User: The target is the protein required for attachment to host cells, from Methylacidiphilum.

Target sequence: MRLDIIIVADLGQIKAFKVIRDELTAHSHVQLIDDQIIEMGRKKLKDIDTDKQGEFAVVSYPLTGERSVGERHNEKLEIRRKLICELSKIIGQIIKKYNPSAWALSATAEILPRIIENLDQATKKNLIKTIPADLTKIDKTEILQRFGVK

Starting minibinder: HSPYSDLLQSIMDDIYKDYKKNKDLDDDLLDKLMKLLESNEEFRQEFLNQGSAALEAYDAAEDDDDDDDDDKKEYYAVLYTIYYYAAIRLGLF

Computed backbone of the complex, before any changes:
Amino acid sequence: MRLDIIIVADLGQIKAFKVIRDELTAHSHVQLIDDQIIEMGRKKLKDIDTDKQGEFAVVSYPLTGERSVGERHNEKLEIRRKLICELSKIIGQIIKKYNPSAWALSATAEILPRIIENLDQATKKNLIKTIPADLTKIDKTEILQRFGVK
Amino acid sequence: HSPYSDLLQSIMDDIYKDYKKNKDLDDDLLDKLMKLLESNEEFRQEFLNQGSAALEAYDAAEDDDDDDDDDKKEYYAVLYTIYYYAAIRLGLF
Repeated sequence: MRLDIIIVADLGQIKAFKVIRDELTAHSHVQLIDDQIIEMGRKKLKDIDTDKQGEFAVVSYPLTGERSVGERHNEKLEIRRKLICELSKIIGQIIKKYNPSAWALSATAEILPRIIENLDQATKKNLIKTIPADLTKIDKTEILQRFGVK
Repeated sequence: HSPYSDLLQSIMDDIYKDYKKNKDLDDDLLDKLMKLLESNEEFRQEFLNQGSAALEAYDAAEDDDDDDDDDKKEYYAVLYTIYYYAAIRLGLF
């Protein structure tokens, strides 16, 4: 079965490529069909990682009650889970729009299982290859090679 | 103690070792795994038992920020990915 759509994702970006086959030359190439930047997610994760007030007791809270360091950690995990859920939603929308007979997905090992878990069964059925790596920044000719398309 | 458990572990270790080196799953090793899963029901049952636990182990490791647990998260994520690869081809989805 031949790949129709390749999606590469990380927490800040989703790229979708259509695999196009030239029947006369027997060569394949990819066309970028979607490229979405998750700008709010990048900003929120960056703010949490560099939040100096999260490492000190917040002055406004000691007088009225305070959030603990554990509460800040749980907030960071919840934001991350929501971003992963948003990635899965966007991926599902792309797959529903193009309805490929076979598609492939890459994302880092730290998020890939949750992305897949969040997809519905109809979307998962045609997902025939996954790569646990962040391929959002590699050249599109290397994408074909990494997914075994010639 | 099952000889199928030892064989499965050896194959999974080889796949994971290659993943750590190349950040990819070796197609030849995956093909070897699939041939055994398709031809040997006891091997398939051992694989499915380990695979059904992999996502739970991944979830447990993900909730922990310890550096040692980051290696465990990666291991179980790769294990889940291999399980997913095989489950599609076995018609479980």

Advisor: Every structure and every effect on binding described here comes from computation rather than experiment.

User: What does A77G do in the binder's fourth helix?

Advisor: Predicted affinity rises sharply, and this design becomes the reference. Alanine rests against target A109 and P113, which glycine only grazes. Binder K73 now reaches target E110, and binder Y80 reaches target E117, so removing the methyl group may let the helix settle more favorably.

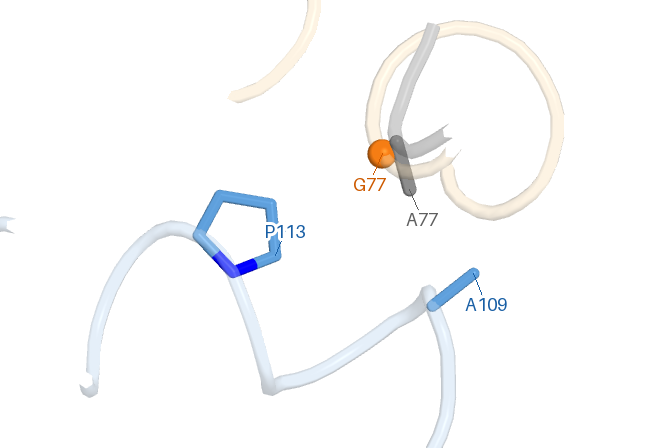
A77G beside target A109 and P113, with the old side chain gray, the new one orange and target residues blue. Here and below, any dashes link polar atoms that lie close in one sampled model; the text follows the consensus of the predictions, so the two can differ.

User: What about D65G, in a binder loop?

Advisor: Predicted affinity is essentially unchanged, so the reference stays. Both residues only brush target H73, suggesting that this side chain contributes little.

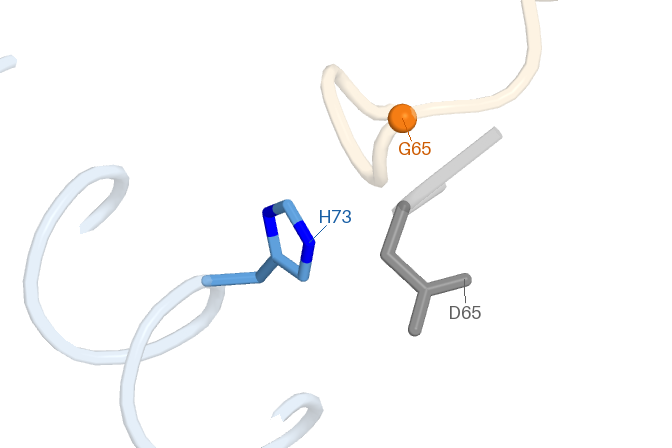
D65G near target H73, with the old binder laid onto the new pose.

User: And F93L, at the binder's C-terminus?

Advisor: It scores about level with the reference and is not kept. Either hydrophobic side chain makes only glancing contact with target Q121.

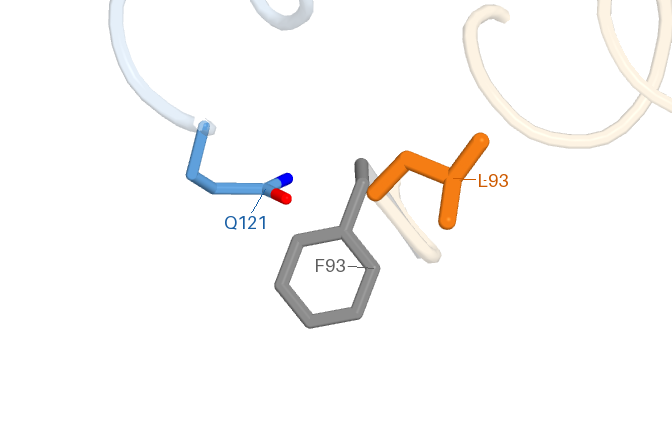
F93L near target Q121.

User: How does R89Q fare in the fourth helix?

Advisor: It is a predicted loss and is dropped. Arginine hydrogen-bonds to the backbone of target I128, while the shorter glutamine hardly reaches that residue. Binder Y84 also loses its hydrogen bond to the backbone of target K124. Arginine's reach probably matters here.

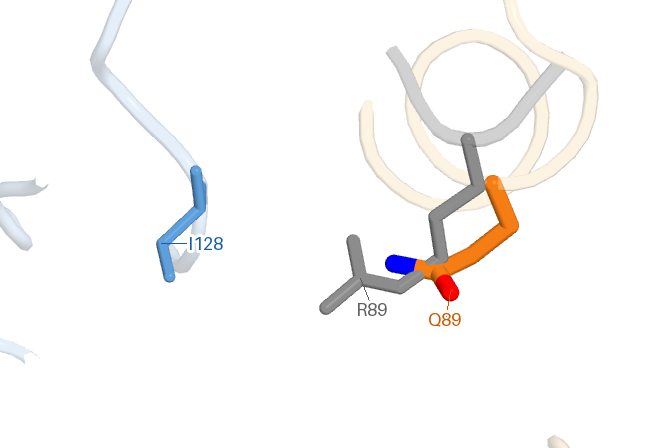
R89Q beside target I128.

User: What happens with Y19V, in the first helix?

Advisor: The design is expected to be a much weaker binder, so tyrosine stays. Valine still touches target P132 but cannot hydrogen-bond to its backbone as tyrosine does. Binder D24 loses its salt bridge to target R146, though binder E62 gains one to target R114. The missing ring may matter as well as the missing hydroxyl.

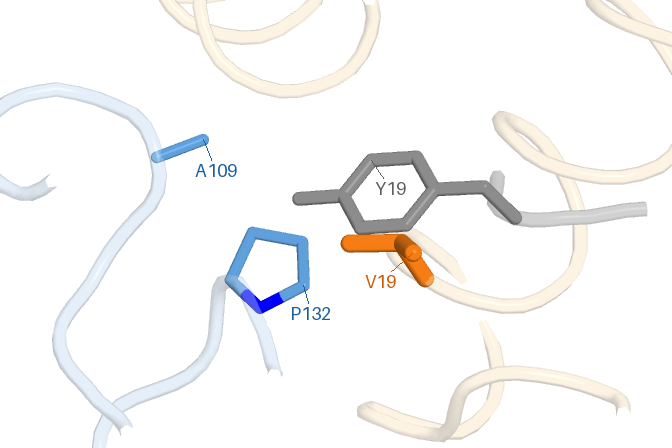
Y19V with target A109 and P132.

User: What does E62N do in the third helix?

Advisor: Predicted affinity falls, and the reference holds. Glutamate only skims target L77, and asparagine skims target L77, R80 and E110. Elsewhere, the pairing of binder D24 with target R146 goes, as does the contact of binder L55 with target E117. Removing a negative charge near target arginines may be unfavorable.

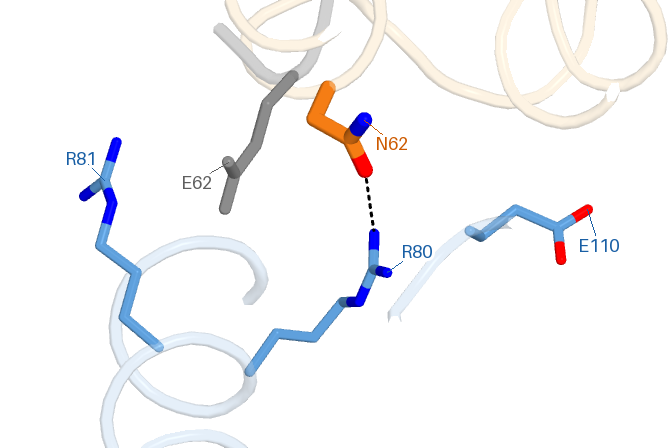
E62N among target R80, R81 and E110.

User: And E62L at the same position?

Advisor: This also scores below the reference and is dropped. Leucine lies loosely by target L77 and E110. Binder D24 switches from target R146 to K129, and binder L55 again leaves target E117. With both a polar and a nonpolar replacement losing, glutamate's charge is a plausible explanation.

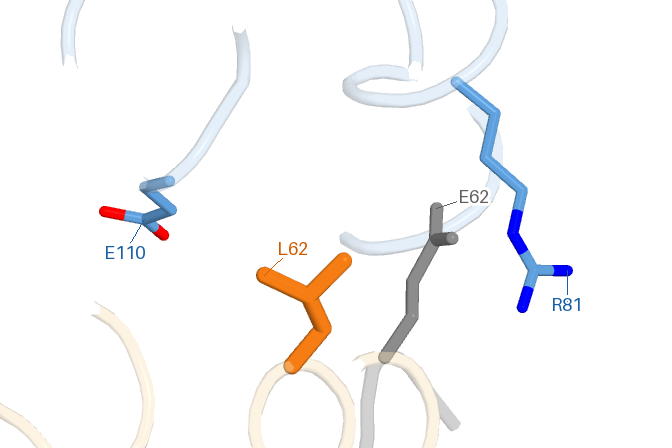
E62L near target R81 and E110.

User: What if the binder takes D63E, K73I and Y84F together?

Advisor: The predicted effect is positive, and all three enter the new reference. Where D63 only grazes target L77, the longer E63 lies against it, forms a salt bridge with target R81 and hydrogen-bonds through backbone to target H73. Binder I73 keeps lysine's contact with target E110. Lacking a hydroxyl, binder F84 gives up the bond to target K124, and its contacts shift from target I116, K124 and L127 to P113, I116 and E117.

Binder E62 also pairs with target R114, while binder Y19 loses its hydrogen bond, which therefore seems dispensable here. No single mutation can be credited.

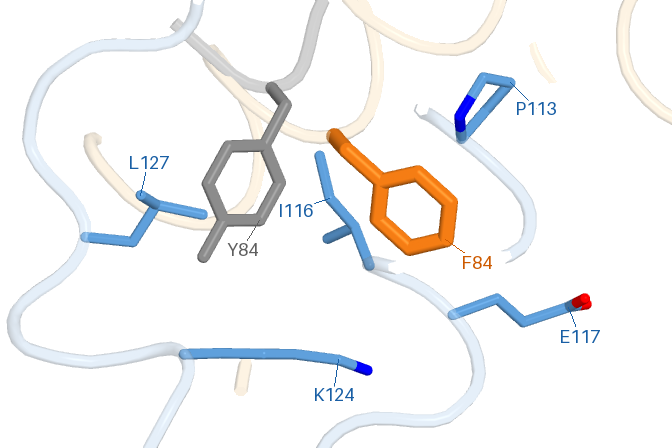
Y84F with target P113, I116, E117, K124 and L127.

User: How about E62D, F84A and I88M together?

Advisor: They bring a large predicted loss, and none is kept. Binder D62 retains the salt bridges to target R81 and R114 but loses glutamate's contact with L77. Alanine at binder position 84 gives up the ring's packing against target P113, I116 and E117, leaving a faint touch on I116. Binder M88 meets target L127, whereas isoleucine meets K124. Losing the ring is a plausible cause, but the effects cannot be separated.

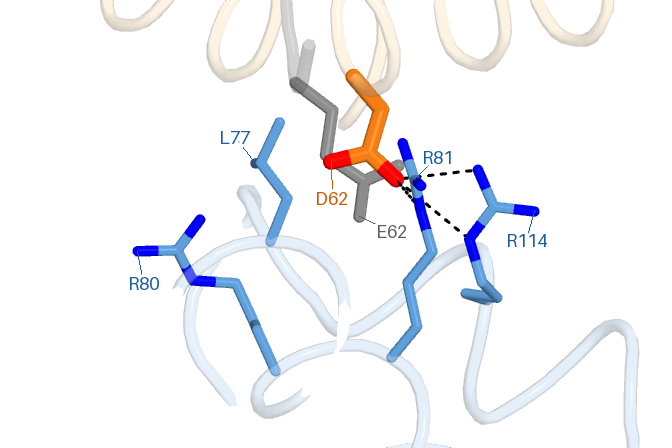
E62D with target L77, R80, R81 and R114.

User: What does T81V do in the fourth helix?

Advisor: This design is expected to be a stronger binder and becomes the reference. Both residues sit against target L112, but valine replaces threonine's hydroxyl with a methyl group, which probably suits that hydrophobic neighbor better. Nearby, binder Y80 gains contact with target I116, while binder F84 leaves target P113 and E117.

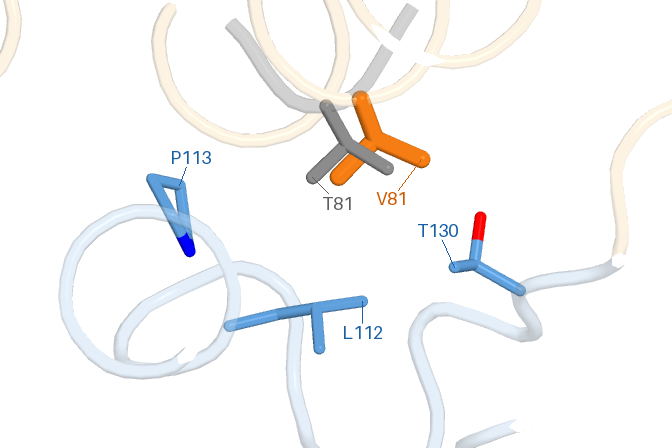
T81V with target L112, P113 and T130.

User: And Y85E, a turn further along?

Advisor: The predicted effect is negative, so tyrosine stays. It only brushes target I128, whereas glutamate hydrogen-bonds to target T130, including its backbone. However, binder R89 loses its bond to target I128, and binder I88 and F93 leave target K125 and K124, respectively. The new bonds may come at the expense of the helix end's fit.

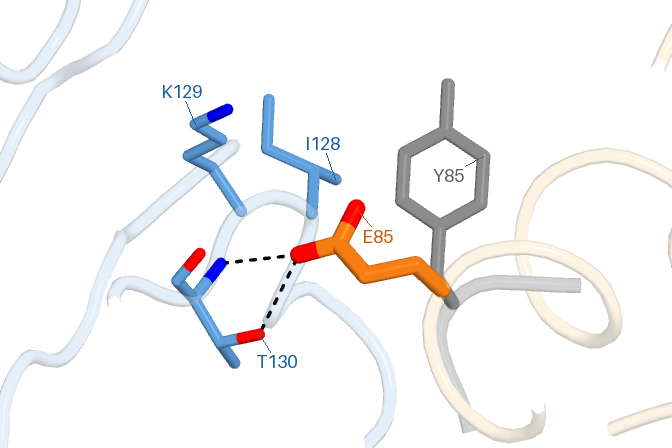
Y85E beside target I128, K129 and T130.

User: What about E74L, earlier in that helix?

Advisor: Predicted affinity falls steeply, and the mutation is dropped. Leucine keeps the contact with target E110 and removes a pairing of like charges, which would ordinarily help. Farther away, binder K23 and D27 lose their links to target R146 and K129, respectively. The local contacts do not explain the result.

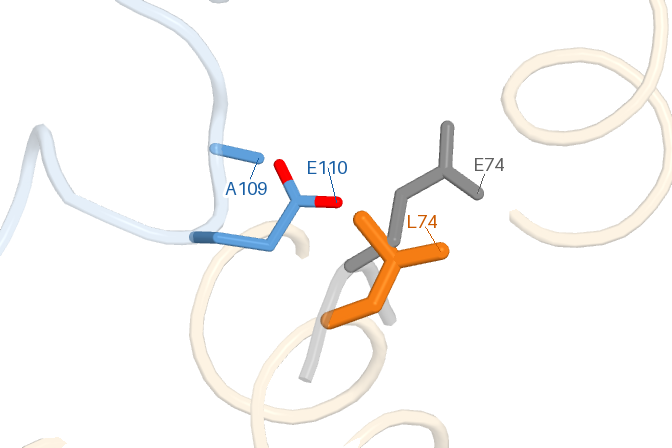
E74L beside target A109 and E110.

User: How does Y58Q fare in the third helix?

Advisor: There is no clear predicted change, and the reference stays. Tyrosine lies against target E110 and P113 and hydrogen-bonds to the E110 backbone. Glutamine gives up the packing but bonds to the backbones of both target A109 and E110, which may compensate.

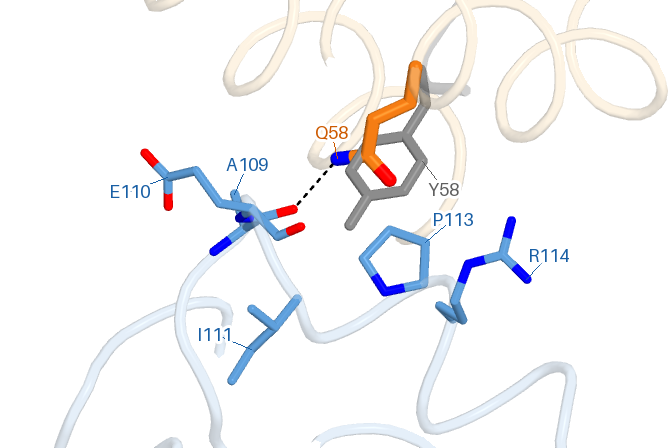
Y58Q with target A109, E110, I111, P113 and R114.

User: And Y58E?

Advisor: It scores below the reference and is not kept. Glutamate loses tyrosine's hydrogen bond and only grazes target A109, E110 and P113. Unlike tyrosine or glutamine, it cannot donate a hydrogen bond to a backbone carbonyl, and it brings negative charge near target E110. Either could account for the difference.

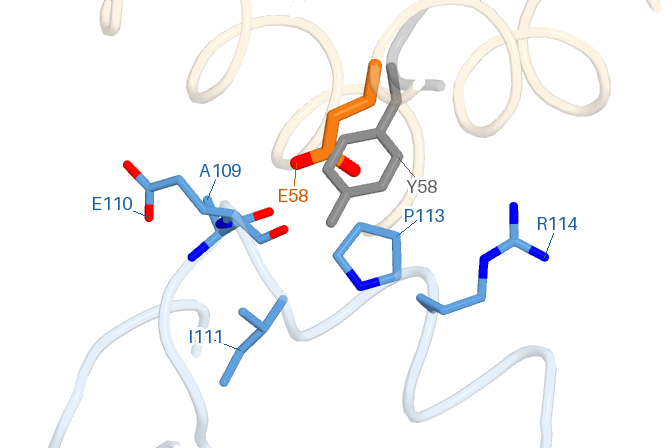
Y58E with target A109, E110, I111, P113 and R114.

User: What do E74L, V81I and Y85E do together?

Advisor: The result is a large predicted loss, so the reference holds. Binder L74 still touches target E110, the larger I81 extends beyond target L112 to P113 and P132, and binder E85 again bonds to target T130. Binder F84 and I88 leave target K124 and K125, respectively. Since E74L and Y85E each lose alone, V81I cannot be judged from this round.

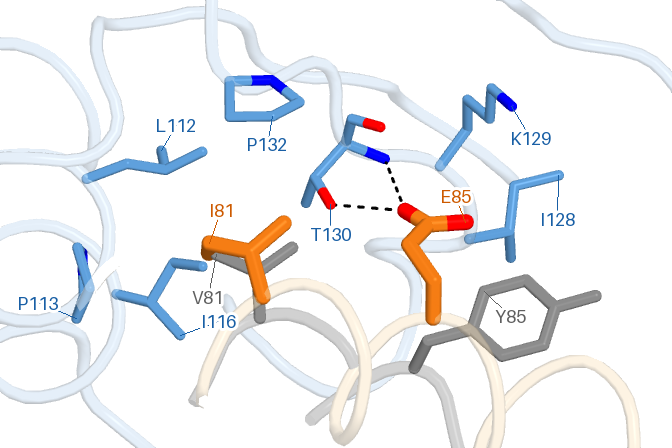
V81I and Y85E with target L112, P113, I116, I128, K129, T130 and P132.

User: Which design is best overall?

Advisor: The one carrying D63E, K73I, A77G, T81V and Y84F, which is expected to be a much stronger binder than the start.

Final sequence: HSPYSDLLQSIMDDIYKDYKKNKDLDDDLLDKLMKLLESNEEFRQEFLNQGSAALEAYDAAEEDDDDDDDDKIEYYGVLYVIYFYAAIRLGLF

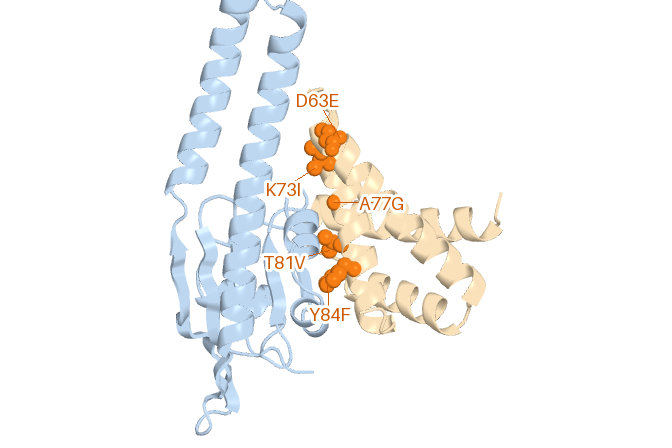
The final complex, with the target pale blue, the binder pale orange and side chains that differ from the start as orange spheres.

User: What does this target want from a binder?

Advisor: The predictions favor a close-fitting fourth helix, with glycine at binder position 77, valine at 81 against target L112, and aromatic rings at 80 and 84 around target I116. Acidic binder residues at 59, 62 and 63 complement target R81 and R114. Binder position 58 appears to want a neutral hydrogen-bond donor, while R89 reaches the backbone of target I128 and Y19 covers target P132. Binder positions 65 and 93 tolerate the replacements tried.

In the binder, the predictions argue against uncharged residues at 62, glutamate at 58 or 85, valine at 19, glutamine at 89 and leucine at 74, even where a change adds hydrogen bonds or removes an apparent repulsion.